Editing a nanobody against a Streptomyces SSI family serine proteinase inhibitor

The target was an SSI family serine proteinase inhibitor from Streptomyces, possibly a single domain of it.

Target sequence: MSIRYARAARSVPFLATTAAALAISMATPAMAAAPPGPSADLGILVFHGDDIRQYGLECAPDGGSHPDAGTACDQLRKVDGNLLTLRPGSHPACQKPETDPVDVEIMGRWNGMITVFNERYPNPKCAEVSAGLVVPVH

Starting nanobody: QVQLQESGGGLVQPGGSLRLSCAASGTIFSLLPMGWYRQAPGKERELVASITSQGRTNYAESVEGRFTISRDNVKNTLYLQMNSLKPEDTAMYYCRDLFFGSWGQGTQVTVSS

Structure prediction before any mutation:
């Protein structure tokens, strides 16, 4: 007397799932929210004598190696990434002879567009008052 | 990504001159700020000169007036003209892409009588 075991395959019937599950899954991709604002990924270089400092600035979300990305990104959002607003203005520090120059180079993307900025400031104080919210100047 | 190849190093007597070259490939050279660094035996690698993408230059105090950094954006080449060389200029010289941080292999400069 031998007992032979037949294994019952019970997995067949659930392939006839309802069309309601497909309607639910099609609704899930609509959860995307509006973007939080213009994204950015900028490399910032600060040249002062033989000192070169480099920062990464990310916006939306705000971050990178920049020491205060939140403040920098807020300033950039106010001007919609217009880096020409970082140029020397009429401040008295910017009217002095170029005896201690600071060079700034910025390159990357703002809102998907390639963005480039290059400026020489006559001294660190001019760089600070002109660009200090975005460009860390010591 | 950026590939850098230095050349022009060698042995020179004090007061002599050398011109270093750095050939760049693999990206848009004209957009990159560049630098020359050097490392003497037993010392840390130090910046010698830098040049922005717009051609603005900066120099270490120890080489100012003697060395000139320049670039040729048509040839994708960085240069360092070194005049009035001193024994303390003896070092391995490296070019660097300051935006992406790539280094060349270095070229030896030896200033010796």
């Amino acid at each position: 007397m031998s007992i032979r075991y037949a294994r019952a395959a019970r997995s067949v019937p659930f392939l006839a799932t309802t069309a309601a599950a497909l309607a639910i899954s099609m609704a899930t991709p609509a959860m995307a929210a509006a973007p939080p604002g213009p994204s950015a990924d900028l490399g910032i270089l600060v040249f002062h004598g033989d000192d070169i400092r480099q920062y990464g600035l990310e916006c939306a979300p705000d971050g990178g190696s920049h020491p205060d990305a939140g403040t920098a990104c807020d300033q950039l959002r106010k001007v919609d990434g217009n880096l020409l607003t970082l140029r020397p203005g009429s401040h008295p520090a910017c009217q002095k002879p170029e005896t201690d120059p600071v060079d700034v180079e910025i390159m990357g993307r703002w809102n998907g567009m390639i963005t480039v900025f290059n400026e020489r400031y006559p001294n660190p104080k001019c760089a600070e008052v002109s660009a200090g919210l975005v460009v860390p100047v010591h | 990504q950026v590939q850098l190849q230095e050349s022009g190093g060698g042995l020179v007597q004090p007061g002599g001159s050398l011109r270093l070259s750095c050939a760049a490939s693999g990206t848009i050279f004209s957009l990159l700020p560049m630098g020359w660094y050097r490392q003497a035996p037993g010392k840390e690698r130090e910046l010698v000169a830098s040049i922005t993408s717009q051609g603005r230059t900066n120099y270490a105090e120890s080489v100012e007036g003697r060395f000139t950094i320049s670039r040729d954006n048509v040839k994708n080449t960085l240069y360092l003209q070194m005049n009035s060389l001193k024994p303390e200029d003896t070092a391995m010289y490296y070019c660097r892409d300051l935006f992406f941080g790539s280094w060349g292999q270095g070229t030896q400069v030896t200033v010796s009588s």

The starting design sat mainly against the target's strands. Its Pro33, Leu98 and Phe99 covered a largely hydrophobic surface formed by target Gly43, Leu45, Phe47, Ile52 and Met107. Its CDR2 loop reached a more polar patch around target Asp103, Glu105, Asn118 and Arg120. Numbering is sequential along each chain and follows no antibody scheme.

Every structure and binding outcome here was computed, not measured. Each round tested one nanobody edit against the parent sequence, meaning the best design so far, and only improvements were carried forward.

1. N58R gave a large predicted gain and entered the parent sequence. In CDR2, Asn58 had hydrogen bonded to target Asp103. Arginine formed a salt bridge there, lay against target Phe47, and hydrogen bonded to the target backbone at Phe47, Gly49 and Pro101. Its reach and multiple donors probably outweighed the cost of approaching the positively charged target Arg120.

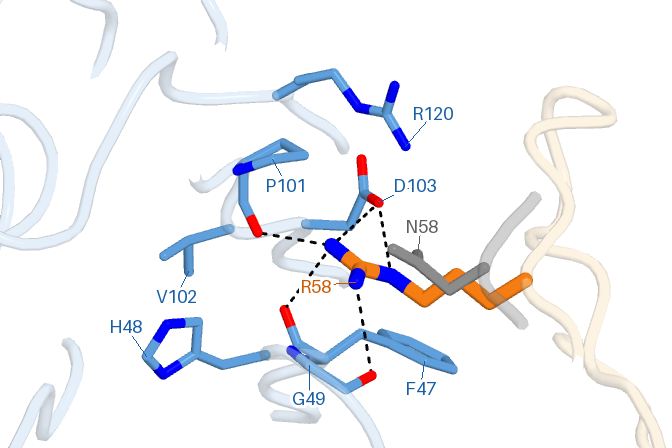
N58R, with the old side chain in gray, the new one in orange, and target residues including Phe47, Gly49, Pro101 and Asp103 in blue. Each close-up shows one of several predicted models, with close polar atoms joined by dashes; the discussion ignores those that don't recur across predictions.

2. S53Q, in CDR2, came out far behind in the prediction. Ser53 had hydrogen bonded to target Glu105 through both backbone and side chain. Glutamine kept the backbone bond, but its side chain engaged target Asn118 instead, apparently a poor exchange for the short hydroxyl link to the carboxylate.

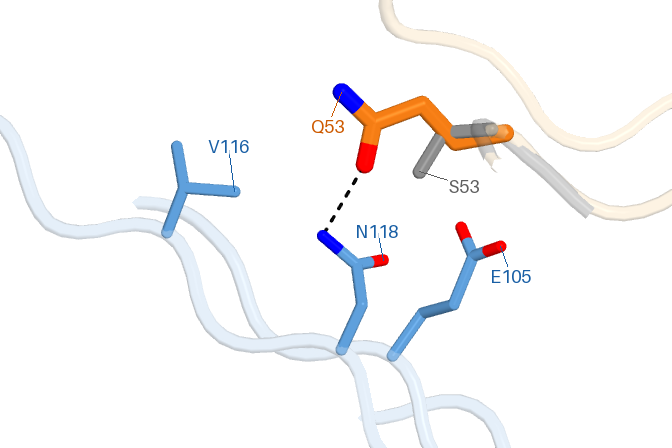
S53Q beside target Glu105, Val116 and Asn118.

3. P33H was predicted to be strongly deleterious. The CDR1 proline had rested on target Leu45, Phe47 and Glu105, and with histidine the complex could not be modelled reliably. A larger ring may not fit there, although no dependable contacts were available to confirm that.

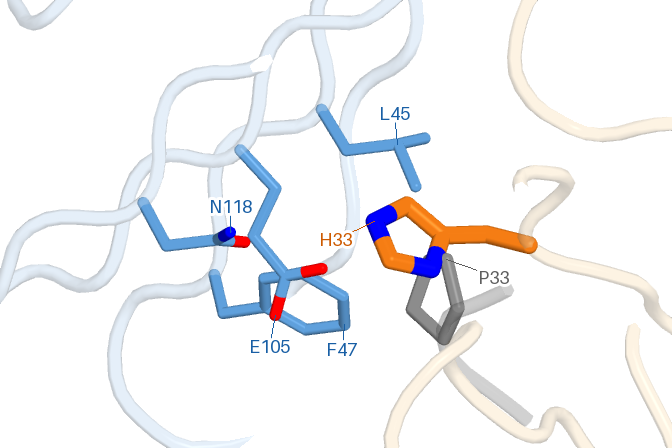
P33H with target Leu45, Phe47 and Glu105.

4. With L98M in CDR3, the nanobody was predicted to bind more weakly. Leucine had touched both target Phe47 and Ile52, whereas methionine kept only Phe47. Both side chains are hydrophobic, so leucine's branched shape probably mattered.

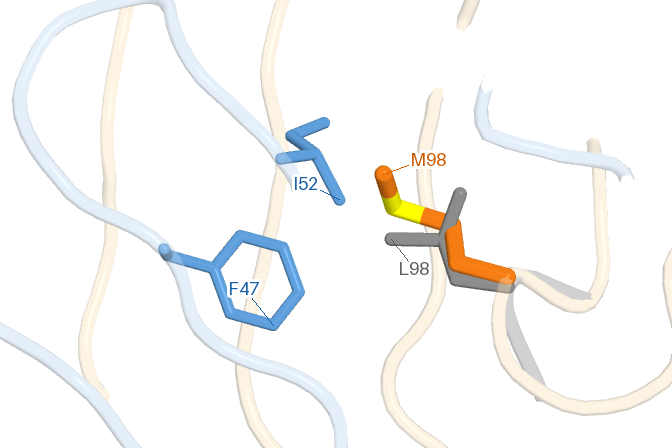
L98M near target Phe47 and Ile52, with the old binder laid onto the new pose.

5. The predicted effect of R58F was negative. Phenylalanine only leaned on target Gly49, giving up the salt bridge to Asp103 and the hydrogen bonds to the target backbone. A ring with neither charge nor donors seemed unable to replace that network.

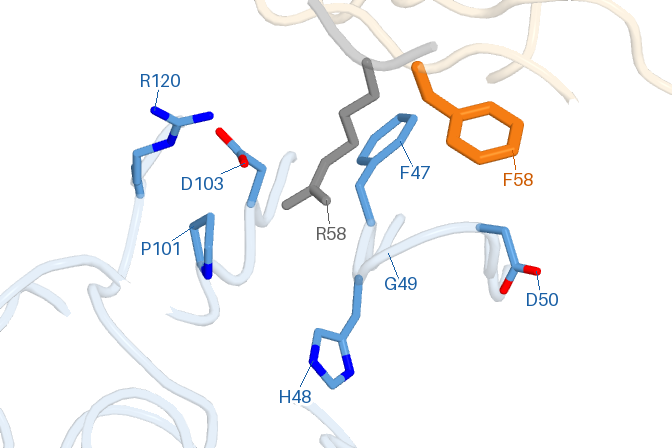
R58F among target Phe47, Gly49, Pro101 and Asp103.

6. S53A produced a predicted loss. The backbone hydrogen bond to target Glu105 survived, but the side-chain bond disappeared. Alanine is essentially serine without its hydroxyl, so this comparison pointed fairly directly to a role for that group.

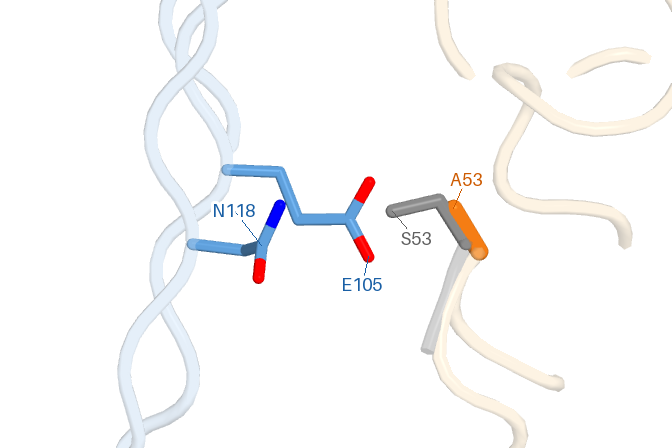
S53A next to target Glu105 and Asn118.

7. L31F, in CDR1, was predicted to be neutral, and the parent sequence kept leucine. Either side chain lay against target Met107. The larger ring found no additional partner, suggesting that leucine already supplied what this hydrophobic contact needed.

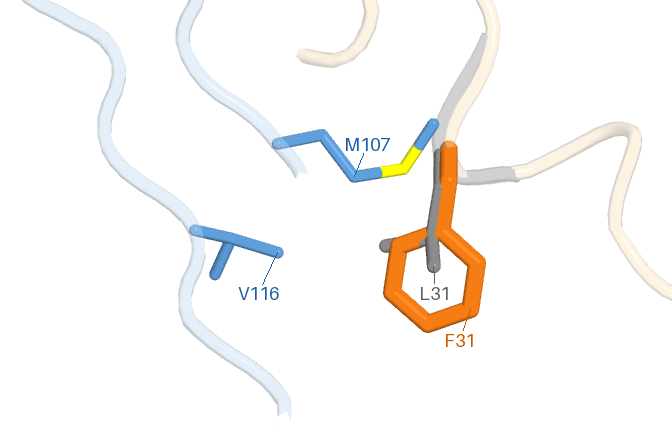
L31F with target Met107 and Val116.

8. T52R brought a large predicted loss. Thr52 in CDR2 had sat against target Asp103, and the arginine variant yielded no trustworthy binding arrangement. Arginine can pair with an acid only if it has room, and crowding is one possible explanation here.

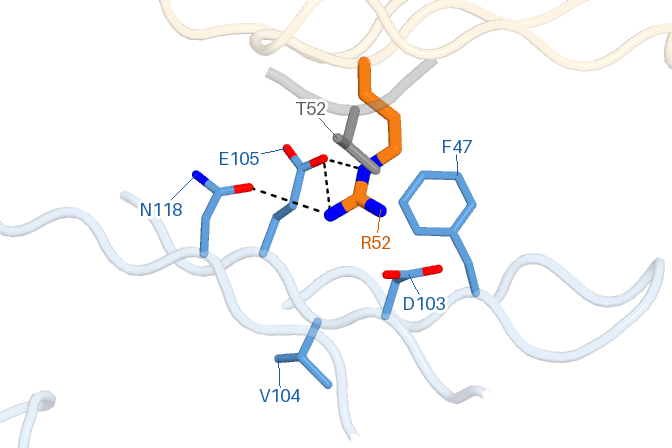
T52R amid target Phe47, Asp103, Glu105 and Asn118.

9. S53G was predicted to bind much more weakly. Like alanine, glycine retained only the backbone hydrogen bond to target Glu105. The contacts did not explain why it fared worse than alanine, though glycine's flexibility may have loosened CDR2.

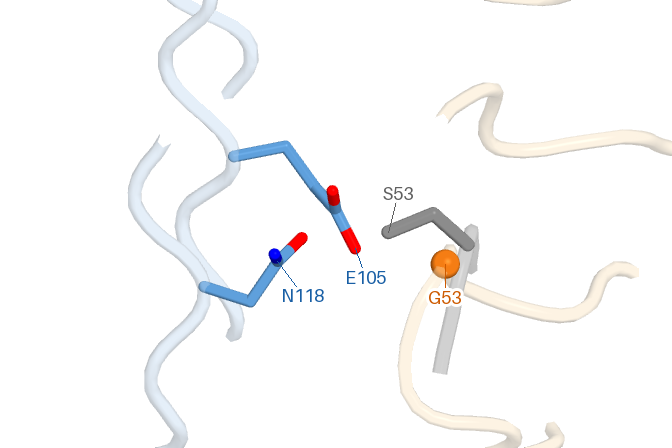
S53G alongside target Glu105 and Asn118.

10. F99H, in CDR3, came out ahead in the prediction and joined N58R in the parent sequence. Phenylalanine had contacted target Gly43, Leu45 and Met107, with a backbone hydrogen bond to target Gln54. Histidine kept only the Gly43 and Met107 contacts, which left the gain unexplained. A smaller, more polar ring may simply suit the site.

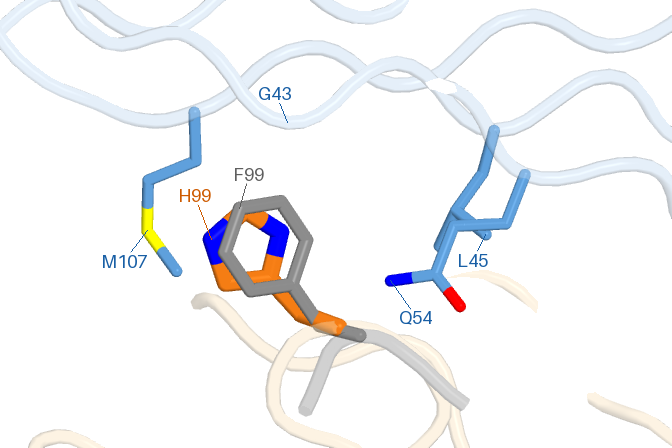
F99H with target Gly43, Leu45, Gln54 and Met107.

11. For L32Y, in CDR1, the predicted effect was strongly negative. Leucine had only grazed target Met107, and tyrosine made fuller contact with it. However, nanobody His99 lost target Gly43 and nanobody Phe100 lost Met107, so the bulky ring may have won its place at CDR3's expense.

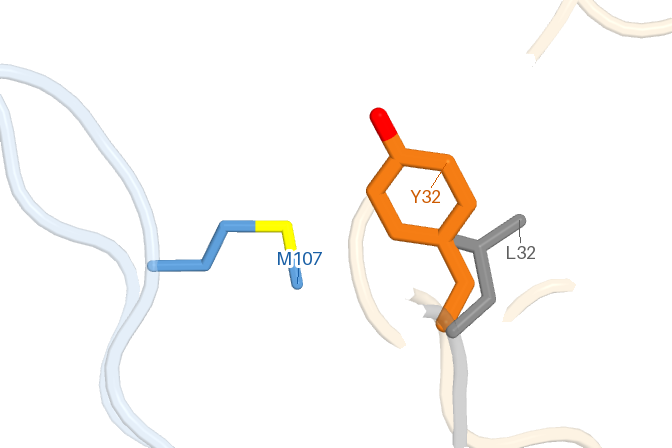
L32Y beside target Met107.

12. Q54E, in the nanobody's CDR2, fell far behind in the prediction. Glutamate preserved glutamine's packing against target Asn118 and added a hydrogen bond to it, while nanobody Pro33 lost touch with target Phe47. Placing a negative charge in a loop facing target Asp103 and Glu105 may have cost more than the new bond returned.

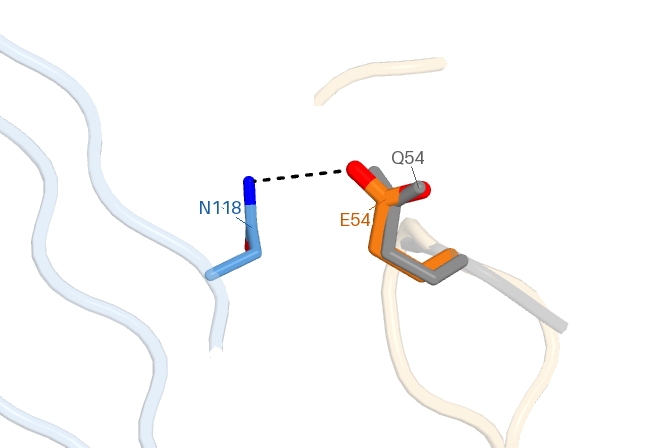
Q54E next to target Asn118.

13. H99S was predicted to be highly deleterious. Serine made a backbone hydrogen bond to target Gln54 but lost histidine's packing against target Gly43 and Met107. Both histidine and phenylalanine had covered those residues, suggesting that a ring over this surface mattered more than the bond.

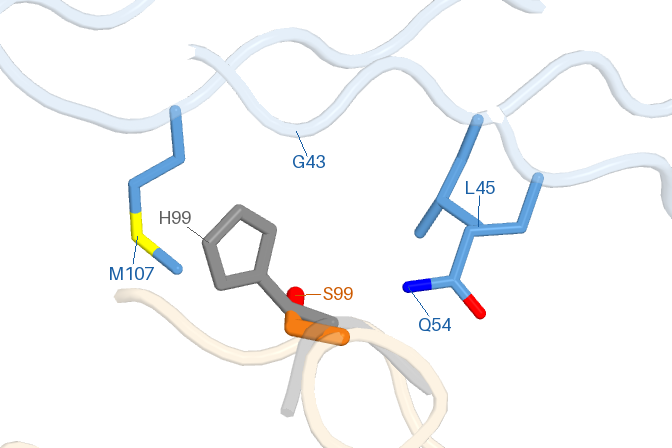
H99S among target Gly43, Leu45, Gln54 and Met107.

14. R58M led to a large predicted loss. Methionine lay along target Phe47, Asp50, Asp51 and Ile52, but arginine's salt bridge to Asp103 and its bonds to the target backbone were gone. As with phenylalanine, packing alone appeared to be a poor substitute for polar interactions.

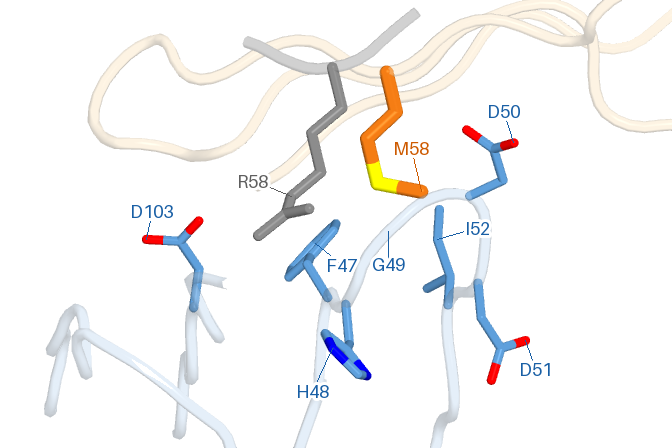
R58M with target Phe47, Asp50, Asp51, Ile52 and Asp103.

15. P33A was predicted to bind more tightly and was carried into the parent sequence. Alanine only brushed target Leu45, Phe47 and Glu105, where proline had packed, and the nanobody shifted. Its Leu31, Leu32 and framework Tyr37 gained contacts with target Val116, Met107 and Ile3, respectively. Meanwhile its Leu47 left target Ile52, its Thr52 left target Asp103, and its Arg58 lost the bond to the target Phe47 backbone. The benefit probably came from this overall reseating.

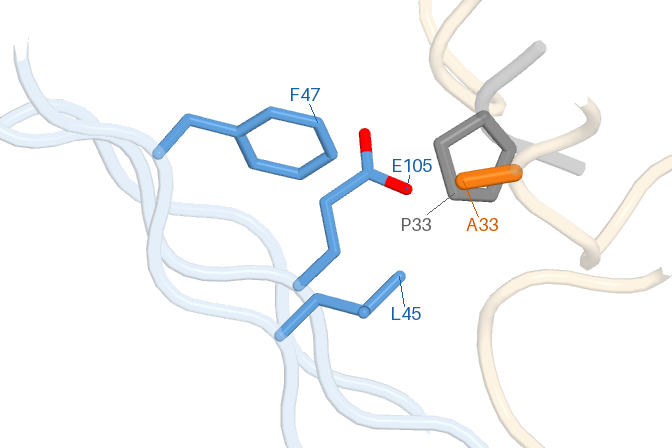
P33A near target Leu45, Phe47 and Glu105.

16. L32V had a strongly negative predicted effect. Leu32 by then rested on target Met107, while the shorter valine scarcely reached it or target Glu105. The nanobody moved, and its Tyr37, Leu47 and Thr52 lost their packing against target Ile3, Met1 and Glu105, respectively. Together with the tyrosine result, this suggested a narrow tolerance for size and shape.

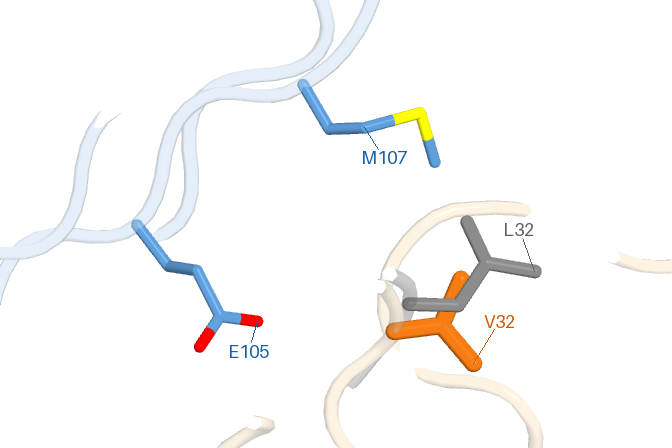
L32V alongside target Glu105 and Met107.

17. S53H came out behind in the prediction. Histidine hydrogen bonded to target Glu105 and Asn118, as serine did in this parent sequence, and also packed against Asn118. Yet the backbone bond to Glu105 vanished, as did the contact between nanobody Arg58 and target Met1. Serine's small size may be what let its backbone and side chain engage together.

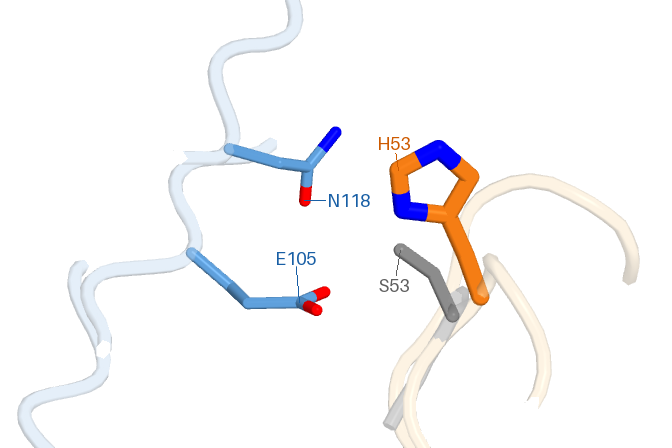
S53H with target Glu105 and Asn118.

18. R96Y, in CDR3, was predicted to be deleterious. Arginine had lain against target Tyr5, whereas the new tyrosine found no stable partner on the target. Nanobody Leu32, Tyr37 and Leu47 also lost target Met107, Ile3 and Met1, respectively, so Arg96 may have helped support the wider arrangement.

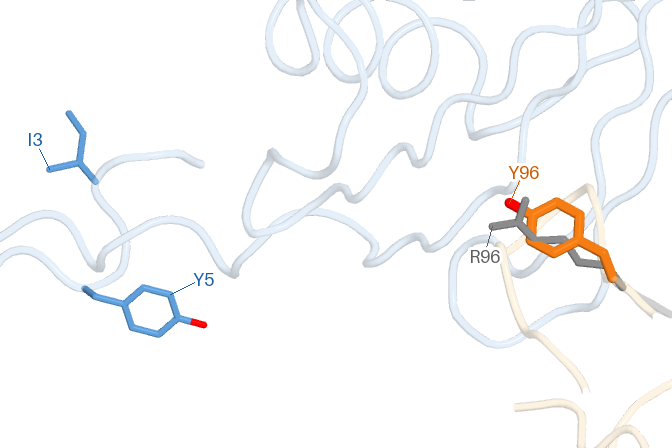
R96Y beside target Ile3 and Tyr5.

The best design overall was N58R/F99H/P33A, which came out far ahead of the start in the prediction and had a confidently modelled interface.

Final nanobody: QVQLQESGGGLVQPGGSLRLSCAASGTIFSLLAMGWYRQAPGKERELVASITSQGRTRYAESVEGRFTISRDNVKNTLYLQMNSLKPEDTAMYYCRDLHFGSWGQGTQVTVSS

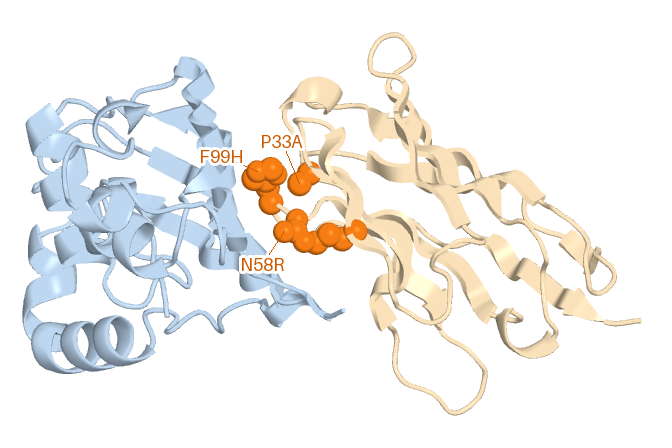
The whole final complex, with the target in pale blue, the nanobody in pale orange, and the side chains changed by N58R/F99H/P33A as orange spheres.

On the target's polar patch, the predictions favor well-placed hydrogen bond donors from CDR2. Binder position 58 is best served by arginine, which pairs with target Asp103 and bonds to the Gly49 backbone. Positions 52 and 53 suit threonine and serine, whose small hydroxyl side chains both engage target Glu105 in the final model.

On the hydrophobic surface, the predictions favor a close fit. That means leucine at binder position 32 against target Met107, leucine or phenylalanine at 31, and a small alanine at 33. In CDR3 it means Arg96 against target Tyr5, Leu98 against target Ile3 and Leu45, and a ring at 99, preferably histidine, over target Gly43 and Met107.

The predictions disfavor bulky side chains at binder positions 33, 52 and 53, removal of the hydroxyl at 53, glutamate at 54, hydrophobic replacements at 58, and a smaller or larger substitute for leucine at 32. They also argue against adding a local contact at the cost of packing elsewhere, unless the interface as a whole gains in return.